# Fitting an antibody to a stress responsive A/B barrel

Our surface is a patch of loops and helices, with a little strand at its edge, where glutamates lie among prolines, valines and a histidine. It belongs to the Stress responsive A/B Barrel Domain protein from Planctomycetota, and our binder is an antibody Fv.

Here is the target: MAVEHIVWVKFNDGVSEEKKAELVDGLKGLESKVPGIERFTIGKNFTDRAKGFGLGFVVTLESKEALKVYAEHPEHVKVAVELKANAELMAMDYEF

Here is the starting antibody: VH: QVQLVQSGAEVKKPGSSVKVSCKASGGTFSRLVISWVRQAPGQGLEWMGGIIPRFGTTNYAQKFQGRVTITADESTSTAYMELSSLRSEDTAVYYCARGGERARSFTMAVWGQGTTVTVSS VL: QSVLTQPPSVSEAPRQRVTISCSGSSSNIGLMPVNWYQQLPGKAPKLLIYYYKKRPSGVSDRFSGSKSGTSASLAISGLQSEDEADYYCAALQVINNTWVFGGGTQLTVL

Folding the sequences together gives this model.
């Protein structure tokens, strides 16, 4: 079964637009660097129901095994460390 | 059904290059990893490298880094492997392989028929 | 390192069970899916097992796989003469997204 890995991002106060763009580009770059990603989408929130989270992304992974690979992959870890330093994150994973 | 058809056998001199083609028919080409694997006579399987055609992303085994170039053409659903500075120990059968319906990025589920490359002085 | 170690050969009688081991490291078998390939004489390899235990369509349930720590095993039950082949384990190395094959195991059915 495939997996949707869904992440909500609330950037910390004072993070520049340049830094946000750099982080978004780093996230987009994962699709070509990490095996097992079937689809990647990312976008700005445009409604008022996200409790202050302004950015979201969805990583479609081919399996739970692929999610484990993704979570521990060095390229993902590099981006994740930098993202967590600049934002509050929430994540949800489901099979489909 | 998915098939991978490779170009024909080659006889090469030391120091030259060889380029083997691998044409995919059926199924999706662009997001699947296409791998190249060789097998010298009486020896085991040796992974050389792979490509994701949509992104052009390549990864090469360290042993072949600098001598192997893997490319893909989405419009023809064809992958290529070029090996340069050939030596007699490069005599082998060269296979292309592709991911399957499950674990598409983590398997070599469909294999070409193999291409024999003979390097002789 | 990236070397996967397999016994060079194994043998067992018809209708019996054999196991083929594959020893690796935390950077390959410990993290990544392990696959098994069968190669009949003169043929291209065939995928038998992926994600250490899953079988593709058309592969007999006589073939099974398992993993423990940094080692993986292929088991073949109900051995038949057509199972005589070379068997290779393979794993993805996470550091650089490269595959490594084990050295292969020649199975003889006596």
């Amino acid at each position: 079964m495939a997996v949707e890995h869904i992440v909500w991002v609330k950037f910390n106060d004072g993070v520049s637009e340049e830094k946000k763009a750099e982080l978004v580009d780093g996230l987009k770059g994962l699709e070509s660097k990490v095996p097992g990603i079937e689809r990647f989408t990312i976008g700005k929130n445009f409604t008022d129901r996200a409790k202050g989270f302004g950015l979201g992304f969805v990583v479609t992974l081919e399996s739970k095994e692929a999610l484990k690979v993704y979570a521990e992959h060095p390229e993902h870890v590099k981006v994740a460390v930098e993202l967590k330093a600049n934002a509050e994150l929430m994540a949800m994973d489901y099979e489909f | 059904q998915v098939q991978l058809v490779q170009s024909g056998a080659e006889v090469k001199k030391p120091g030259s290059s060889v380029k083997v083609s691998c044409k995919a028919s059926g199924g999706t080409f662009s997001r699947l990893v296409i791998s190249w694997v060789r097998q010298a006579p009486g020896q085991g399987l040796e992974w050389m490298g792979g490509i994701i055609p949509r992104f052009g992303t390549t990864n090469y085994a360290q042993k072949f880094q600098g001598r192997v170039t893997i490319t893909a053409d989405e419009s023809t659903s064809t992958a290529y492997m070029e090996l340069s500075s050939l030596r007699s120990e490069d005599t082998a059968v060269y296979y292309c392989a592709r991911g399957g319906e499950r674990a598409r990025s983590f398997t070599m589920a469909v294999w070409g028929q193999g291409t024999t490359v003979t390097v002789s002085s | 390192q990236s070397v996967l170690t397999q016994p060079p050969s194994v043998s067992e009688a018809p209708r019996q069970r054999v196991t083929i081991s594959c020893s690796g490291s935390s950077s390959n078998i410990g993290l990544m899916p392990v696959n098994w390939y069968q190669q009949l004489p003169g043929k291209a390899p065939k995928l038998l097992i992926y994600y250490y235990k899953k079988r593709p369509s058309g592969v007999s349930d006589r073939f099974s796989g398992s993993k423990s720590g940094t080692s993986a095993s292929l088991a073949i039950s109900g051995l038949q003469s057509e199972d005589e082949a070379d068997y290779y384990c393979a794993a993805l190395q996470v550091i650089n997204n490269t595959w490594v094959f084990g050295g292969g195991t020649q199975l003889t059915v006596l």

Every structure and every verdict on binding comes from computation, not experiment. Numbering runs sequentially along each chain, without an antibody scheme. Each design is made from, and compared with, the best so far, which we call the incumbent.

## 1. Heavy A103S and R104L

We begin in CDR-H3 with heavy A103S and R104L, which rank lower than the start. The pair adds a hydroxyl and removes a positive charge. Neither antibody can be placed reliably on the target, so contacts cannot explain the difference.

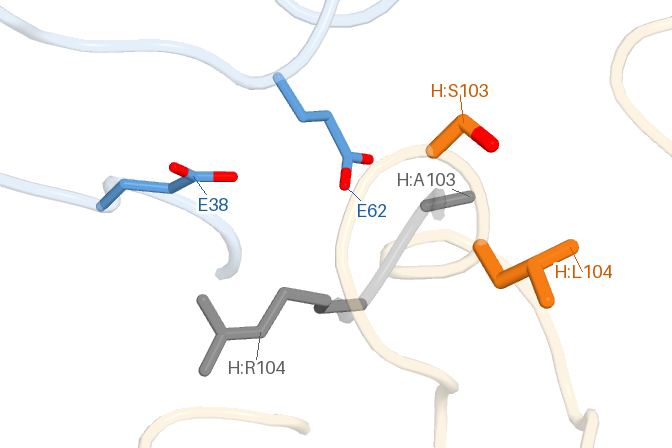
Heavy A103S and R104L near target Glu38 and Glu62, with old side chains gray, new ones orange and target residues blue. In every panel, a dashed line is a polar contact in that particular model; a bond that most other predictions lack is treated as absent in the text.

## 2. Heavy S105D and F106W, light Y51H

Heavy S105D and F106W in CDR-H3, with light Y51H in CDR-L2, come out behind in the prediction. Again we have no trustworthy pose to interpret, and the start remains the incumbent.

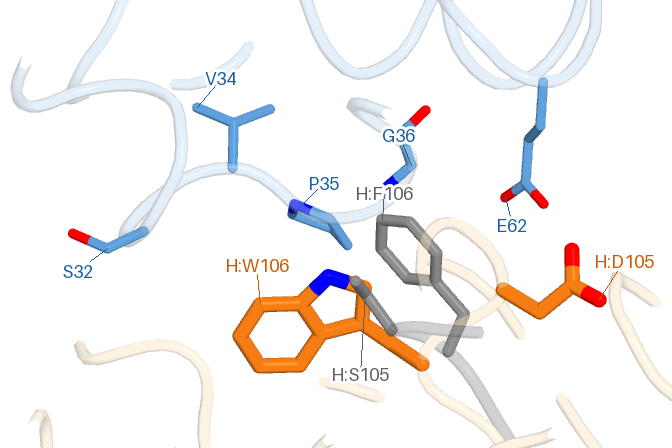
Heavy S105D and F106W near target Pro35, Gly36 and Glu62, with the old binder overlaid.

## 3. Heavy F55R, light L31T

Heavy F55R in CDR-H2 and light L31T in CDR-L1 rank far higher, and both carry forward. A defined pose appears: heavy Arg55 forms a salt bridge with target Glu31 and hydrogen bonds to the backbone of target Ile37 and Glu38. Light Thr31 makes no lasting contact, so the arginine is the likelier cause, though neither edit is tested alone.

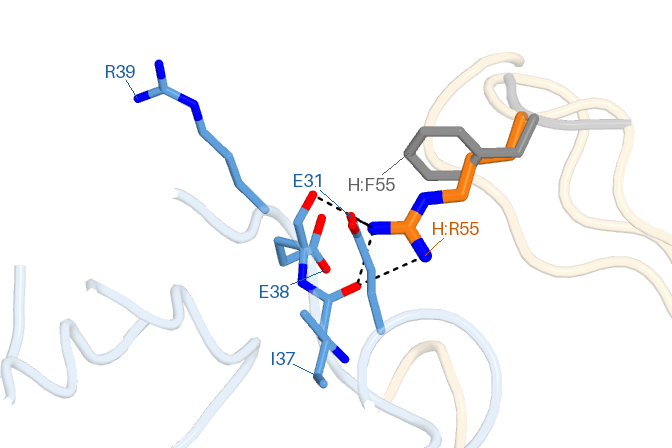
Heavy F55R near target Glu31, Ile37 and Glu38, with the old binder overlaid.

## 4. Heavy F106M, light P33L and Y51R

Heavy F106M with light P33L and Y51R scores far below the incumbent. Beforehand, heavy Phe106 rests on a largely nonpolar patch, light Pro33 on target Val69, and light Tyr51 on target Glu65. Afterward the pose is uncertain, and any of the edits could be responsible.

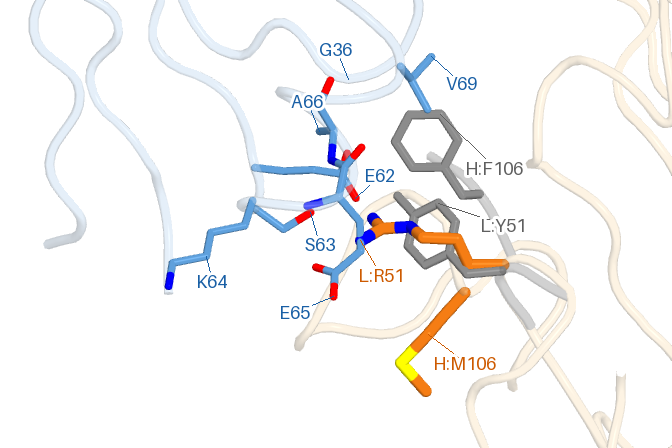
Light Y51R and heavy F106M overlaid on the earlier pose, near target Glu65, Ala66 and Val69.

## 5. Light N97K

Light N97K, in CDR-L3, is predicted to be neutral and is not kept. The asparagine hydrogen bonds to the backbone of target Lys33, while the lysine reaches that of target Ser32. Both touch target Pro35, so this looks like an even trade.

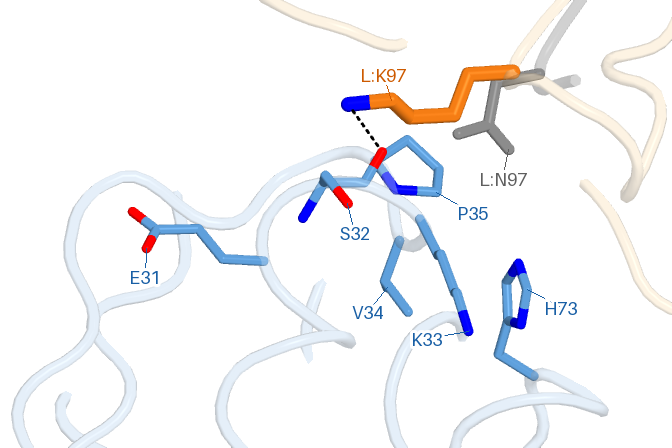
Light N97K beside target Ser32, Lys33 and Pro35.

## 6. Heavy S105I, light P33L and N97L

Together, heavy S105I, light P33L and light N97L greatly underperform in silico, leaving no dependable pose. In the incumbent, heavy Ser105 hydrogen bonds to target Glu62, and light Asn97 to the target backbone. Hydrocarbon side chains cannot make those bonds, which may matter, as may replacing the proline against target Val69.

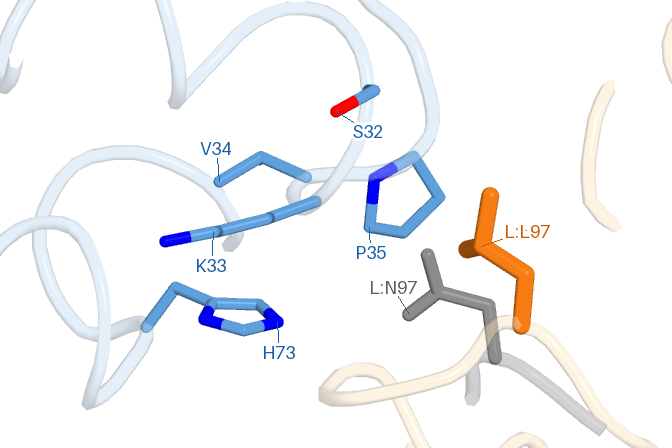
Light N97L overlaid on the earlier pose, near target Lys33 and Pro35.

## 7. Heavy R55F and A103S, light M32F

With heavy R55F, heavy A103S and light M32F, the design ranks far lower, and its placement is unresolved. Heavy Ala103 only grazes target Glu62 in the incumbent, and light Met32 lies against target Pro35 and His73. Losing the salt bridge from heavy Arg55 is a plausible cause, but it is not isolated.

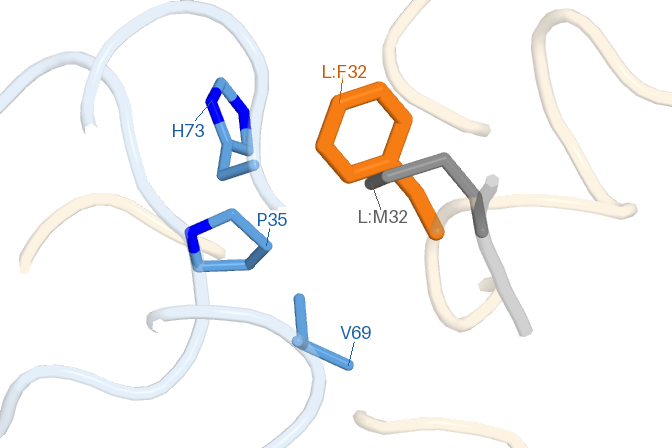
Light M32F beside target Pro35, Val69 and His73.

## 8. Heavy L32S, R55F and S105A

Heavy L32S, R55F and S105A are predicted to be strongly deleterious, and no clear pose survives. Heavy Leu32, in CDR-H1, has no stable contact to lose. The other edits remove the groups that engage target Glu31 and Glu62, which probably costs more.

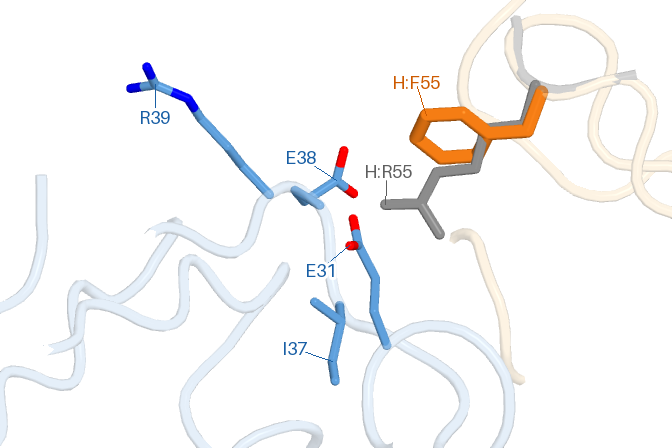
Heavy R55F overlaid on the earlier pose, near target Glu31 and Glu38.

## 9. Heavy F106N

Heavy F106N alone comes out far behind in the prediction. The phenylalanine covers target Pro35, Gly36, Glu62, Ala66 and Val69; with asparagine, the antibody has no convincing placement. A small polar amide apparently cannot replace a broad ring on this mostly nonpolar surface.

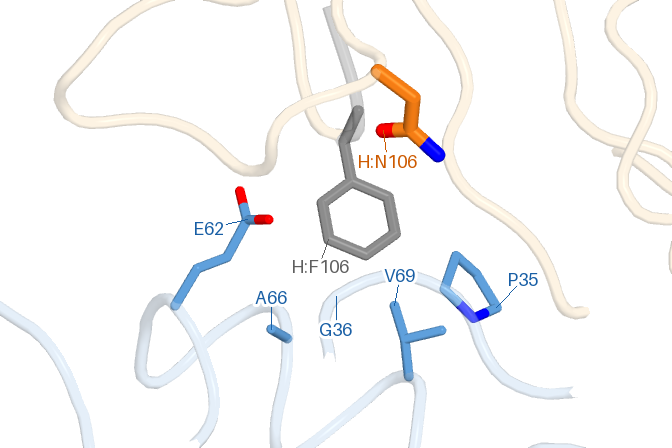
Heavy F106N overlaid on the earlier pose, near target Pro35, Ala66 and Val69.

## 10. Heavy R104K

Heavy R104K scores far below the incumbent. Heavy Arg104 makes a salt bridge with target Glu38, and its backbone hydrogen bonds to target Glu62. Lysine keeps the charge, yet the pose becomes unreliable, so positive charge alone does not seem to be what this position needs.

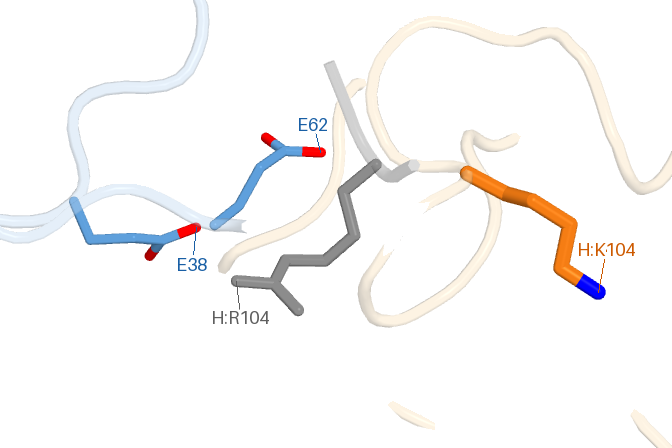
Heavy R104K overlaid on the earlier pose, near target Glu38 and Glu62.

## 11. Light Y51N

Light Y51N ranks about level, and the incumbent stays. The tyrosine leans on target Glu65, which the shorter asparagine only brushes. That packing seems to contribute little at this stage.

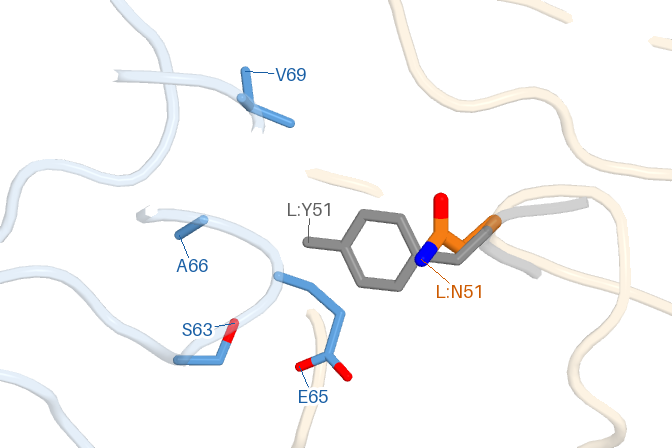
Light Y51N beside target Ser63 and Glu65.

## 12. Heavy R31K and S105N, light N97L

The combination of heavy R31K, heavy S105N and light N97L ranks far lower. It alters residues that form a salt bridge with target Glu38, hydrogen bond to target Glu62, and bond to the backbone of target Lys33, respectively. No credible pose remains, and we cannot apportion the loss.

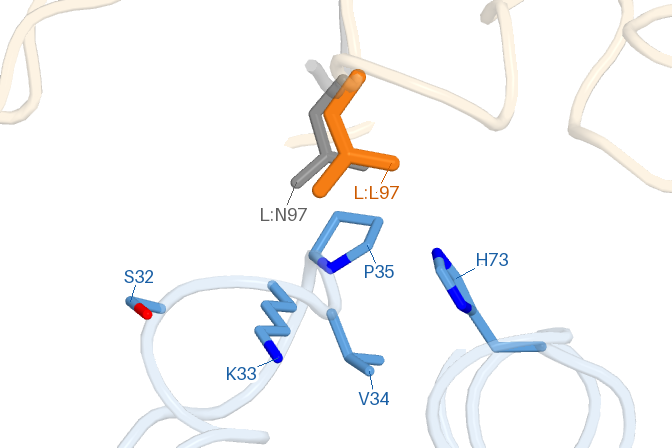
Light N97L overlaid on the earlier pose, near target Lys33 and Pro35.

## 13. Light M32F

On its own, light M32F outperforms the incumbent in silico and carries forward. The ring keeps the methionine's contacts with target Pro35 and His73 and adds Val69, probably filling the space better. Light Thr31 now meets target His73 and light Tyr51 bonds to target Ser63, while light Lys54 loses its packing against target Glu65. So design 7 contains a favorable edit, masked by its companions.

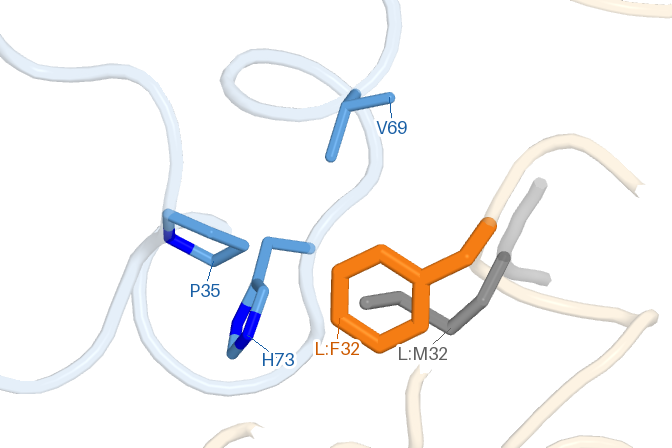
Light M32F among target Pro35, Val69 and His73.

## 14. Heavy R55F, light Y51W and N97T

Heavy R55F with light Y51W and N97T comes out far behind in the prediction. Heavy Phe55 touches target Glu31 but cannot pair with its charge. Light Trp51 lacks the tyrosine's hydrogen bonds to target Glu62 and Ser63, and light Thr97 meets target His73 instead of Pro35. The pose shifts, and heavy Arg104 loses its bonds too, so the disruption spreads beyond the edited positions.

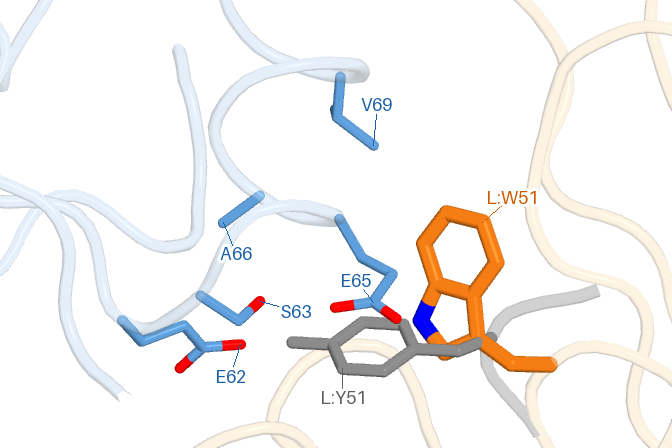
Light Y51W beside target Glu62, Ser63 and Glu65.

## 15. Heavy S105A, light P33T and Y51F

Heavy S105A, light P33T and light Y51F are predicted to be strongly deleterious together. They remove hydroxyls that bond to target Glu62 and Ser63, along with the proline resting on target Val69. The pose is no longer well defined, perhaps from these losses combined.

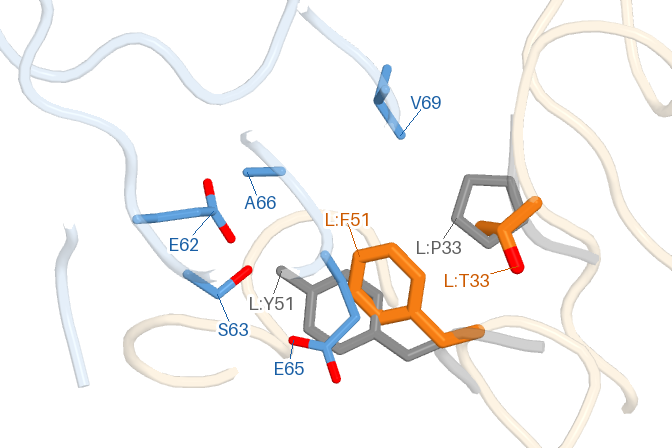
Light Y51F and P33T overlaid on the earlier pose, near target Glu62, Ser63 and Val69.

## 16. Heavy R104N, light T31L and Y52D

Heavy R104N with light T31L and Y52D scores above the incumbent, and all three carry forward. Light Leu31 reaches target Glu72 as well as His73, while light Asp52 gives up only glancing contacts. Heavy Asn104 loses the salt bridge to target Glu38 but keeps its backbone bond to Glu62. That bridge therefore looks dispensable here, leaving the lysine result in design 10 unexplained.

Elsewhere, heavy Ser105 gains contact with target Pro35 and a hydrogen bond to the Gly36 backbone, and light Asn97 bonds to target His73. No single edit can claim the gain.

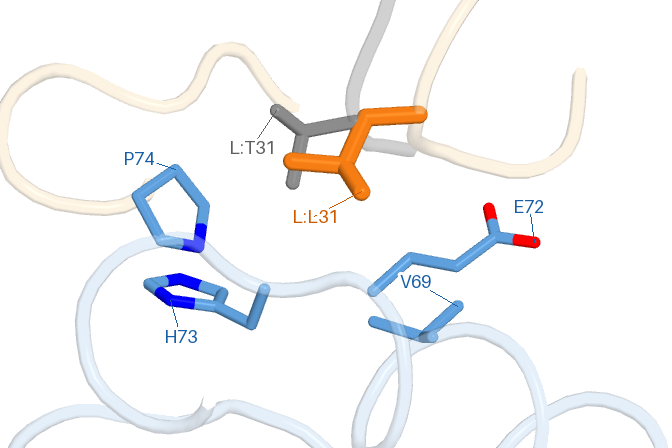
Light T31L beside target Glu72, His73 and Pro74.

## 17. Heavy F106L, light Y51T

Heavy F106L and light Y51T underperform in silico by a wide margin. The leucine touches target Glu65 and Ala66, abandoning Pro35, Gly36 and Val69, and the threonine misses the tyrosine's bond to target Ser63. Designs 9 and 11 suggest that losing heavy Phe106 is the greater cost.

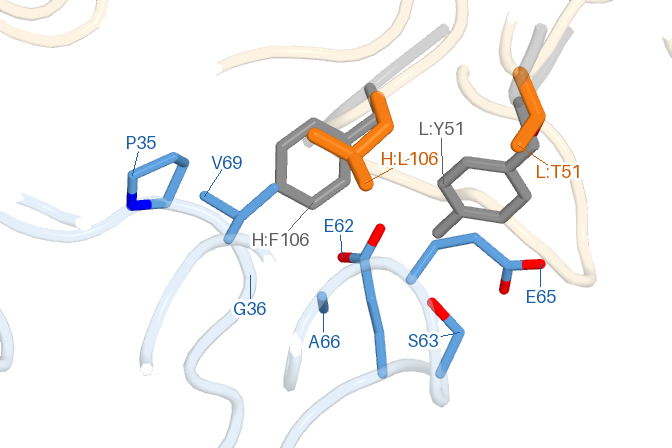
Heavy F106L and light Y51T near target Pro35, Ser63, Glu65 and Val69.

## 18. Light L31H

Light L31H ranks lower. The histidine bonds to the backbone of target Glu72 and touches Pro74, but gives up the leucine's packing against Glu72 and His73. Light Asn97 also loses its bond to target His73. The new contacts apparently do not repay these losses.

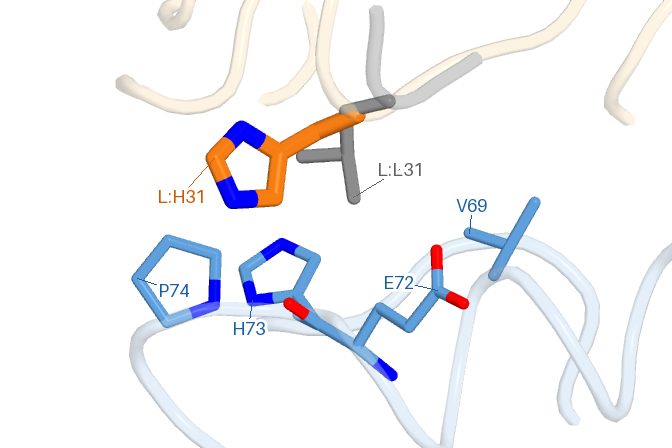
Light L31H beside target Glu72, His73 and Pro74.

## What this target wants

The best overall is design 16, which ranks far higher than the start and has a confidently predicted interface. It carries heavy F55R and R104N and light M32F and Y52D, with light position 31 back at its original leucine.

Here is its sequence: VH: QVQLVQSGAEVKKPGSSVKVSCKASGGTFSRLVISWVRQAPGQGLEWMGGIIPRRGTTNYAQKFQGRVTITADESTSTAYMELSSLRSEDTAVYYCARGGERANSFTMAVWGQGTTVTVSS VL: QSVLTQPPSVSEAPRQRVTISCSGSSSNIGLFPVNWYQQLPGKAPKLLIYYDKKRPSGVSDRFSGSKSGTSASLAISGLQSEDEADYYCAALQVINNTWVFGGGTQLTVL

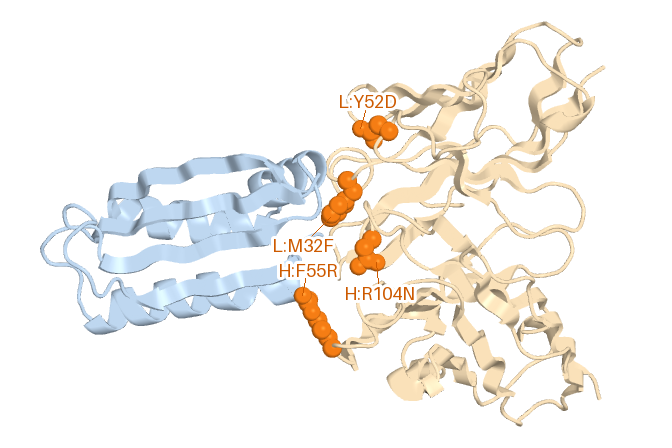
The final complex, with the target pale blue, the binder pale orange and side chains that differ from the start as orange spheres.

The predictions favor aromatic rings over target Pro35 and Val69, supplied by heavy Phe106 and light Phe32, each supported by a single edit. Beside them, light Pro33 rests on target Val69, and leucine is preferred to histidine at light position 31.

Around this core they favor well-placed polar partners, though the evidence comes mostly from combined edits: heavy Arg55 for target Glu31, and the small hydroxyl of heavy Ser105 for target Glu62. Light Tyr51 and Asn97 add hydrogen bonds, but in an earlier incumbent they tolerate asparagine and lysine, respectively.

The changes to avoid, on these predictions, are nonaromatic side chains at heavy 106, phenylalanine at heavy 55, replacements for heavy Ser105, and lysine at heavy 104. A swap that looks conservative is not necessarily safe on this surface.